# A Minibinder on the Surface of Microsporidian Vacuolar ATP Synthase Subunit F

The surface that this binder covered on vacuolar ATP synthase subunit F, from Microsporidia, was mostly hydrophobic. It combined the aliphatic side chains of several strands with one face of a helix, and it was bordered by loops carrying charged residues.

Target sequence: MDNRTRIGIIGDEETLTGFLIAGVENTHDNPNLIQVASATSEDDLRRAFYSLTSREDLAIVLVCDFAAEKLKDEIDTYKEIVPAILVIASKNKYT

Starting minibinder, 85 residues: NSEEEDEILKEILKEQARERAEGLREGLKEISGKISPKEVEDAEAIINMSVKSAGLVTMEYPPEEAEEIIDELFAVAGADDEKSN

Co-folded model of the target and the binder:
């Protein structure tokens, strides 16, 4: 209700692990950190993207660059102010 | 050495993020009577989370990459407030 106090992250294992160590919480019932890889299908990427962007408890969703390339159309047509979408570099560029 | 320089730069980036957030909060205050309470709440959440995200990003990325990400965070957070032009 009153609180977009979480971030969502769509990225590779190394990127997510870094944020977890830095203190980002990942909820077990409805994970806000979604692991993907280069082999992840575009349908699964779209589902992850819409799952996070429809949440009312996220202020920002971070998307690793390799995933954002496949989500280009979704990100370009995304018009909501919250959660905000930001592309970040993956920590493992060979995933 | 370069590791000490990196840590100094990261602390500077975090302090700058807090200063940028204060600027955005002032801008939001100036327009808060012209937008809905929900829009105010959403803008505040992005600003607050941008500061938190800046801290997280400085822990995960070298200073040059962290600065770029932080600049983009605040560009996104400020988009709502820049309508006051």

The binder's second helix ran from target Arg4, past the strand residue Ile60, to the target helix bearing Phe19 and Ala22. After a loop, its third helix returned along target Ile88, Leu86 and Ile81. All structures and binding outcomes here were computational estimates, and none was measured.

Each mutant carried one substitution in the working design, meaning the best sequence up to that point, and was compared with it. A substitution was kept only when computed binding went up.

## 1. M49L

With M49L, computed binding went down sharply. Binder Met49, in the second helix, had lain against target Thr5, Arg6, Ile7, Ala59 and Ile60, whereas the leucine mutant could not be placed reliably on the target. Leucine is also hydrophobic, so the site probably depended on the reach and flexibility of methionine's unbranched chain.

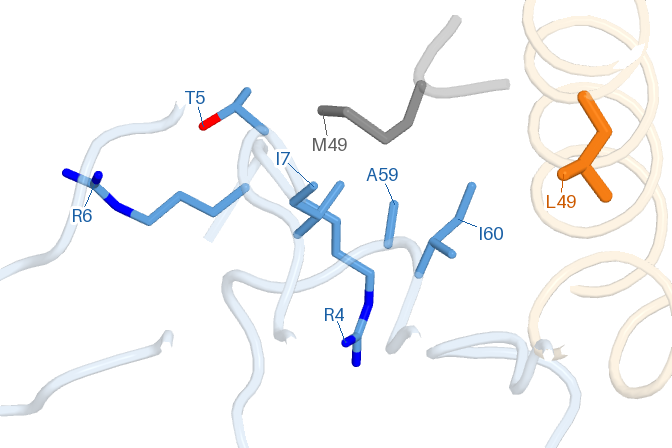
M49L laid onto the earlier pose, with the old side chain in gray, the new one in orange, and target residues including Thr5, Ile7 and Ile60 in blue. Here and below, any dashes link polar atoms that lie close in one sampled model; the text goes by what most predictions agree on, which may be fewer bonds.

## 2. L56P

L56P caused a large fall in computed binding. Binder Leu56 had rested on target Phe19, Ala22 and Val24, and no dependable model of the complex emerged with proline. Proline lacks both leucine's reach and the amide hydrogen needed within a helix, so it may have distorted the second helix as well as uncovering this patch.

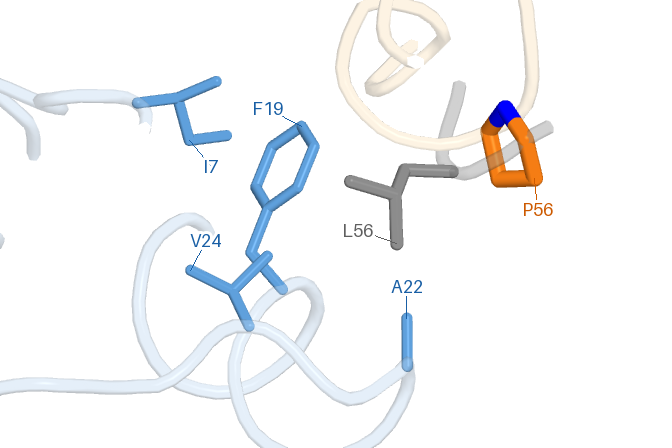
L56P superimposed on the earlier pose, beside target Phe19, Ala22 and Val24.

## 3. S84L

S84L raised computed binding and entered the working design. Binder Ser84, near the end of the third helix, had made no consistent contact with the target. Leucine reached Ile81 in a target loop, plausibly burying more hydrophobic surface at the edge of the interface.

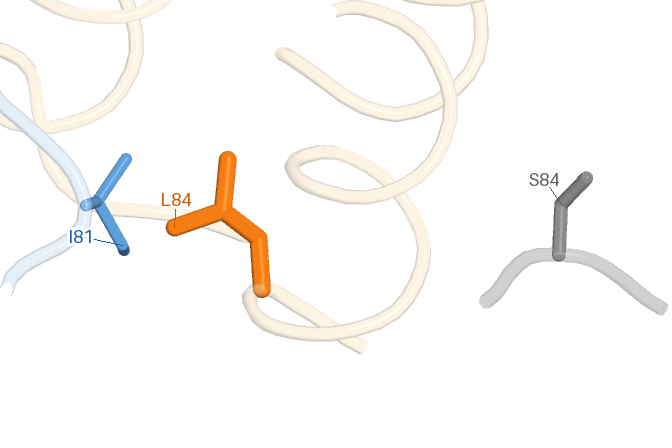
S84L beside target Ile81, with the old binder laid onto the new pose.

## 4. L73V

After L73V, computed binding went down. Both side chains, in the binder's third helix, touched target Leu86, but the surrounding packing shifted: binder Val76 gained contact with Leu86 and binder Glu72 lost it. Valine is shorter and less suited to a helix, and either property could have changed how this segment sat on the strand.

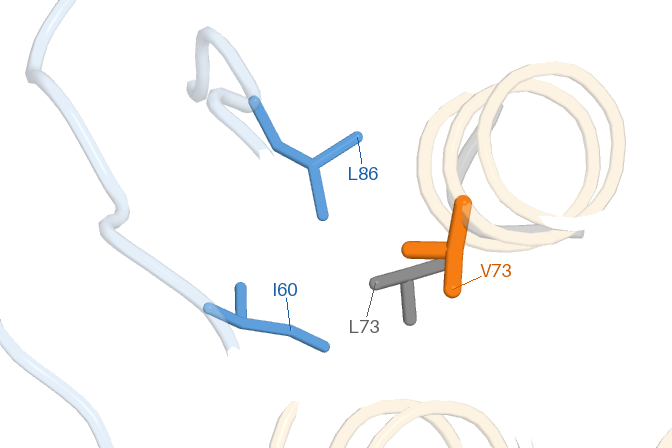
L73V with target Ile60 and Leu86.

## 5. E72T

The E72T substitution lowered computed binding. Threonine leaned on target Leu86 as binder Glu72 had done, so the contacts did not explain the loss. One possibility is that threonine, which branches next to the backbone, made the third helix less stable.

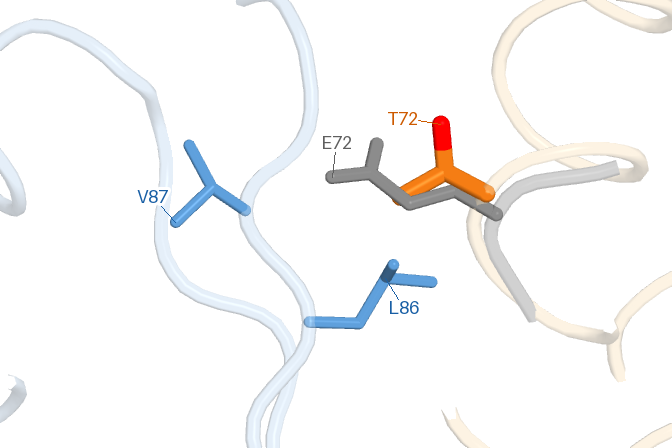
E72T next to target Leu86 and Val87.

## 6. A45Q

A45Q brought computed binding down. Binder Ala45, in the second helix, had only grazed target Arg4 and Ala59. Glutamine lay against target Asn3 and Arg4, forming hydrogen bonds to Asn3 and to the backbone of Asp2 and Arg4. These bonds may not have repaid the cost of removing water from polar groups and ordering the target's terminal loop.

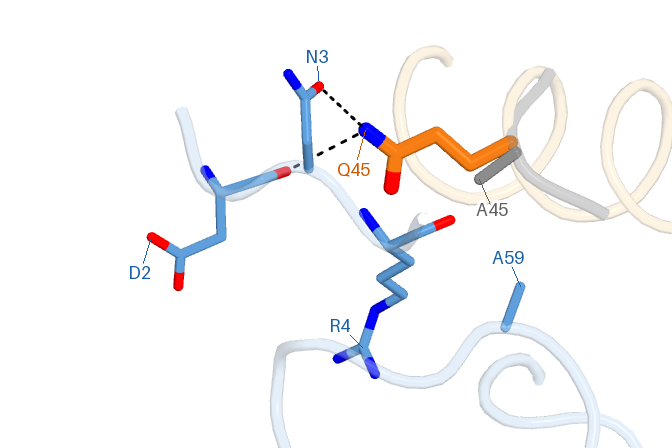
A45Q among target Asp2, Asn3, Arg4 and Ala59.

## 7. S50L

In the S50L mutant, computed binding dropped steeply. Like binder Ser50, leucine made only marginal contact with target Ile60. Meanwhile binder Glu72 came away from target Leu86, and binder Asp80 and Lys83 from target Ile81. Extra bulk on the second helix appeared to have displaced the third without adding useful packing.

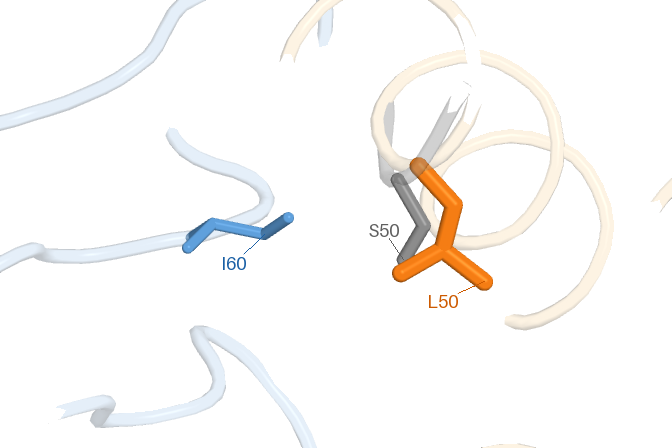
S50L near target Ile60.

## 8. M59H

M59H sent computed binding far down. Binder Met59, late in the second helix, had covered target Ala22, but the histidine mutant had no well-defined position on the target. A rigid, polar ring was probably a poor replacement for a flexible chain against alanine's methyl group.

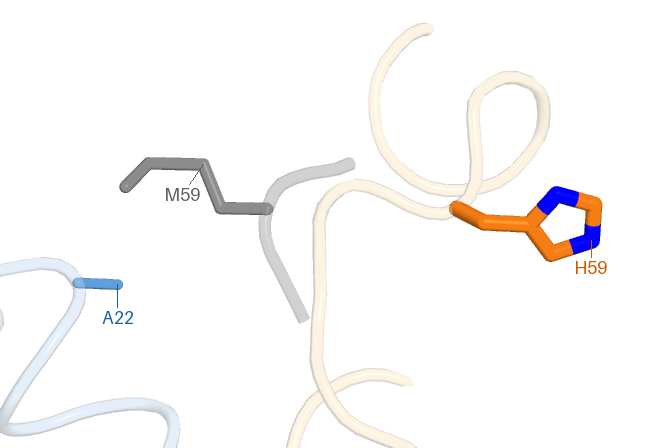
M59H overlaid on the earlier pose at target Ala22.

## 9. E60V

With E60V, computed binding went up greatly, and the mutant became the working design. Binder Glu60, at the end of the second helix, had contacted target Gly18, Phe19 and Ala22. Valine sat against target Gly18, Phe19 and Lys91 and preserved the backbone hydrogen bond to Lys91.

Glutamate had formed a salt bridge with that lysine in the starting model, but the bridge was already absent from the working design. The gain probably came from replacing a charged group with a compact hydrophobic one on a largely nonpolar patch.

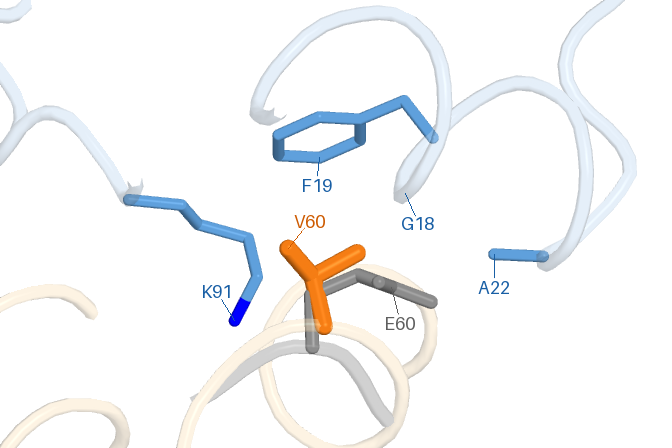
E60V with target Gly18, Phe19, Ala22 and Lys91.

## 10. E72K

E72K left computed binding about the same and was not kept. In the working design, binder Glu72 now only brushed target Leu86 and Val87, while lysine made fuller contact with Leu86. Tolerance of this reversal suggested that charge mattered little here.

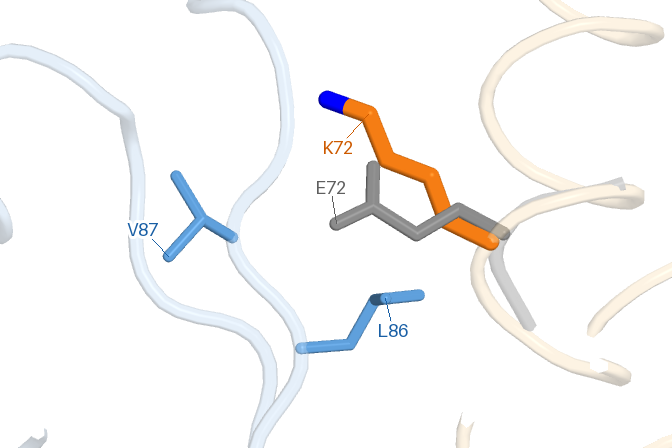
E72K alongside target Leu86 and Val87.

## 11. M59G

The M59G mutant showed a severe drop in computed binding. Glycine removed the binder side chain that had met target Ala22, and the arrangement of the complex became uncertain. Lost packing and a more flexible helix could both have contributed.

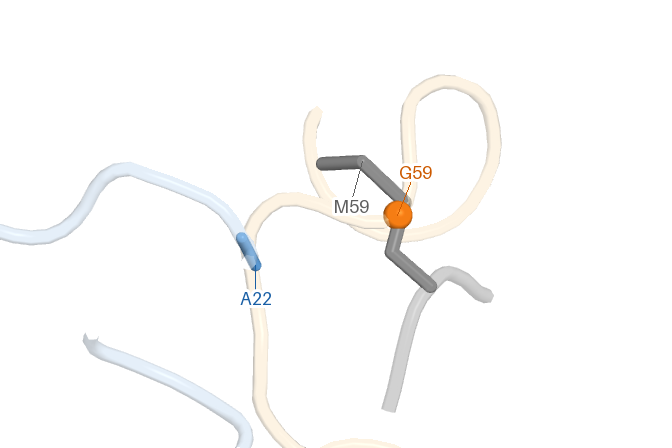
M59G placed on the earlier pose, near target Ala22.

## 12. V60L

Following V60L, computed binding fell. Leucine retained contact with target Gly18 and Phe19 and the backbone hydrogen bond to Lys91, but it pressed against Ala22 in place of Lys91. Binder Val57 and Tyr61 both lost contact with target Phe19, suggesting that the larger side chain kept its neighbors from the ring.

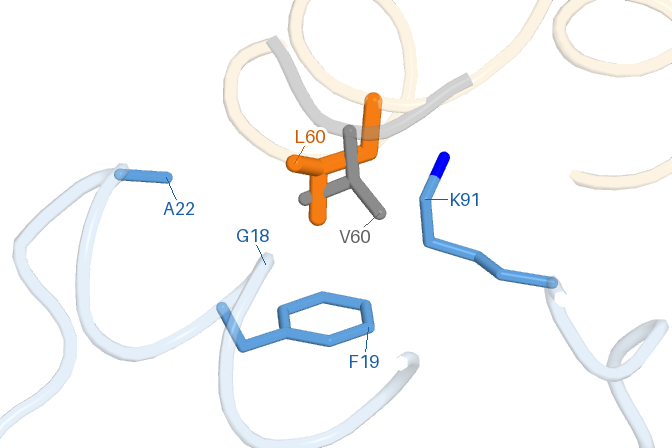
V60L among target Gly18, Phe19, Ala22 and Lys91.

## 13. M49Q

M49Q reduced computed binding. Glutamine still reached target Ala59 and Ile60 but gave up methionine's contacts with Thr5, Arg6 and Ile7. Elsewhere, binder Leu73 gained contact with target Ile60, and binder Tyr61 lost its packing against target Ala89. Glutamine's unbranched shape may have partly imitated methionine, while its polar amide suited the site less well.

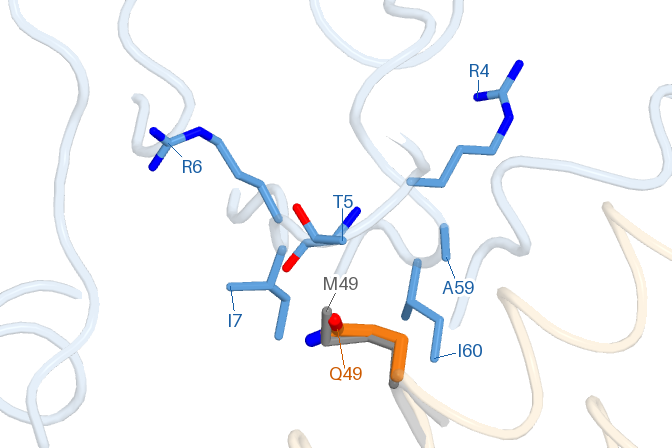
M49Q with target Thr5, Arg6, Ile7, Ala59 and Ile60.

## 14. E72A

With E72A, computed binding was essentially unchanged, so glutamate stayed. Binder Glu72 had skimmed target Leu86 and Val87, and alanine skimmed only Leu86. Since both alanine and lysine were tolerated, the earlier loss with threonine more likely reflected helix preference than a need for glutamate, although it arose in a different working design.

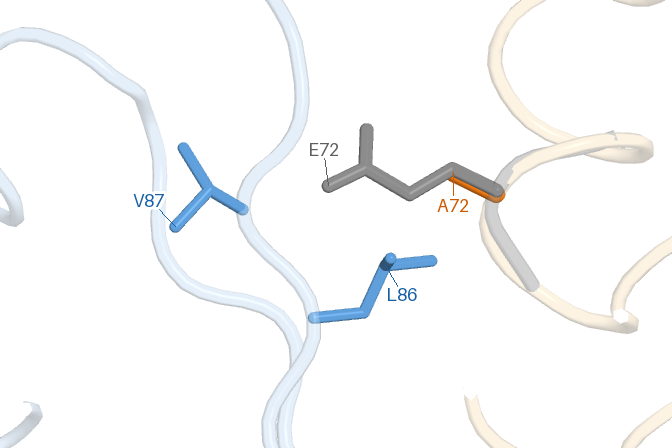
E72A beside target Leu86 and Val87.

## 15. Y61L

Y61L drove computed binding down heavily. From the loop after the second helix, binder Tyr61 had contacted target Phe19, Ala89 and Lys91 and formed a hydrogen bond to the Ala89 backbone. Leucine kept only a glancing contact with Ala89, and binder Val60 lost its packing against target Lys91. Both the ring and its hydroxyl probably mattered, but this mutant did not separate their roles.

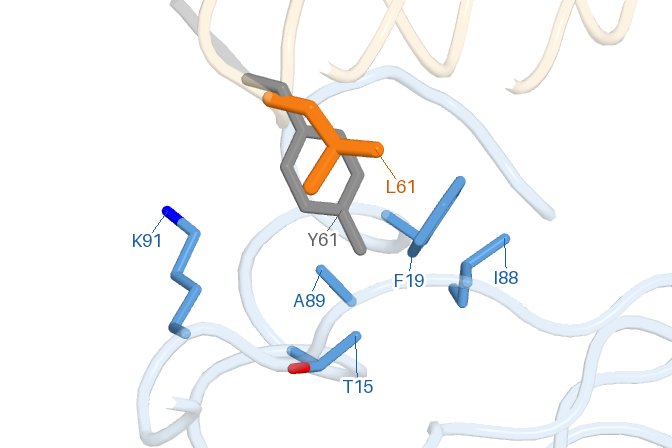
Y61L with target Thr15, Phe19, Ile88, Ala89 and Lys91.

## 16. A45K

For A45K, computed binding went down by a wide margin. Where binder Ala45 had scarcely met target Arg4 and Ala59, lysine lay along Arg4 and formed a hydrogen bond to the target Asp2 backbone. The salt bridge from binder Asp42 to target Arg4 disappeared. As with glutamine, a long side chain seemed to fit poorly, and its positive charge may also have disturbed the ion pair.

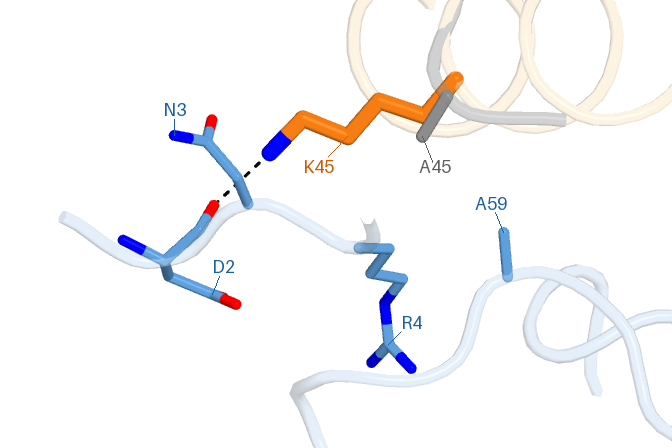
A45K near target Asp2, Asn3, Arg4 and Ala59.

## 17. S53L

S53L moved computed binding up and was carried forward. Binder Ser53, in the second helix, had made only faint contact with target Ile7 and Ile60. Leucine settled onto the target strand residues Ile60 and Leu62, apparently filling hydrophobic space that the small, polar serine had left open.

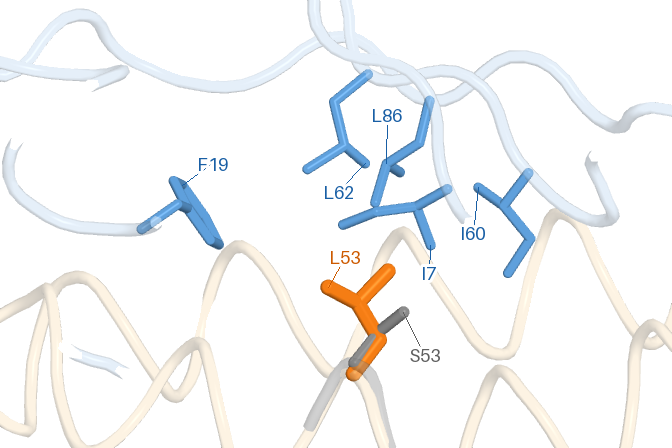
S53L among target Ile7, Phe19, Ile60, Leu62 and Leu86.

## 18. E65D

After E65D, computed binding held roughly level, and the substitution was not retained. Binder Glu65, in the third helix, had formed a salt bridge with target Lys93, whereas the shorter aspartate found no lasting partner on the target. This peripheral ion pair probably contributed little, as is common for charges exposed to water.

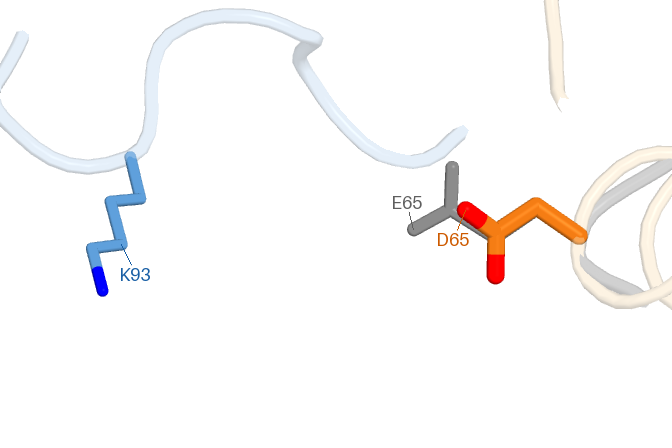
E65D with target Lys93.

## The final design and what the target favored

The best design combined S53L/E60V/S84L, and its computed binding was far above that of the starting sequence. Its interface was predicted with confidence.

Final sequence: NSEEEDEILKEILKEQARERAEGLREGLKEISGKISPKEVEDAEAIINMSVKLAGLVTMVYPPEEAEEIIDELFAVAGADDEKLN

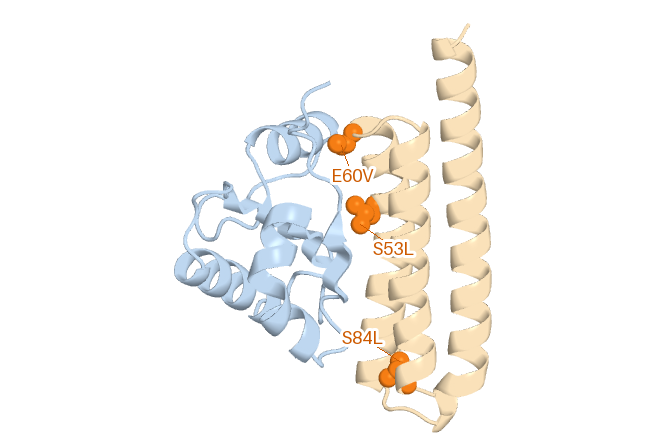
The whole final complex, with the target in pale blue, the binder in pale orange and the side chains of S53L/E60V/S84L as orange spheres.

The predictions favored a closely fitted hydrophobic face on the binder's second helix and the following loop. Its main elements were a long, flexible Met49 against target Ile7 and Ile60, a leucine at binder position 53 over the target strand, and nonpolar Leu56 and Met59 on the target helix. At binder position 60, compact valine was preferred to glutamate or leucine. Beside it, Tyr61 supplied an aromatic ring against target Phe19 and a hydrogen bond to the target backbone.

On the binder's third helix, the predictions favored leucine at position 73 against target Leu86 and at position 84 against target Ile81. Binder position 72 accepted glutamate, lysine or alanine, and position 65 accepted either acidic residue.

The models argued against enlarging binder Ala45 or Ser50, and especially against a positive charge at position 45, beside the salt bridge from binder Asp42 to target Arg4. They also disfavored residues poorly suited to the binder's helices at several sites: proline at 56, glycine at 59, threonine at 72 and valine at 73. Added hydrogen bonds to the target's terminal loop brought no benefit. Computed binding went up where a nonpolar side chain of suitable size met hydrophobic target surface without displacing its neighbors.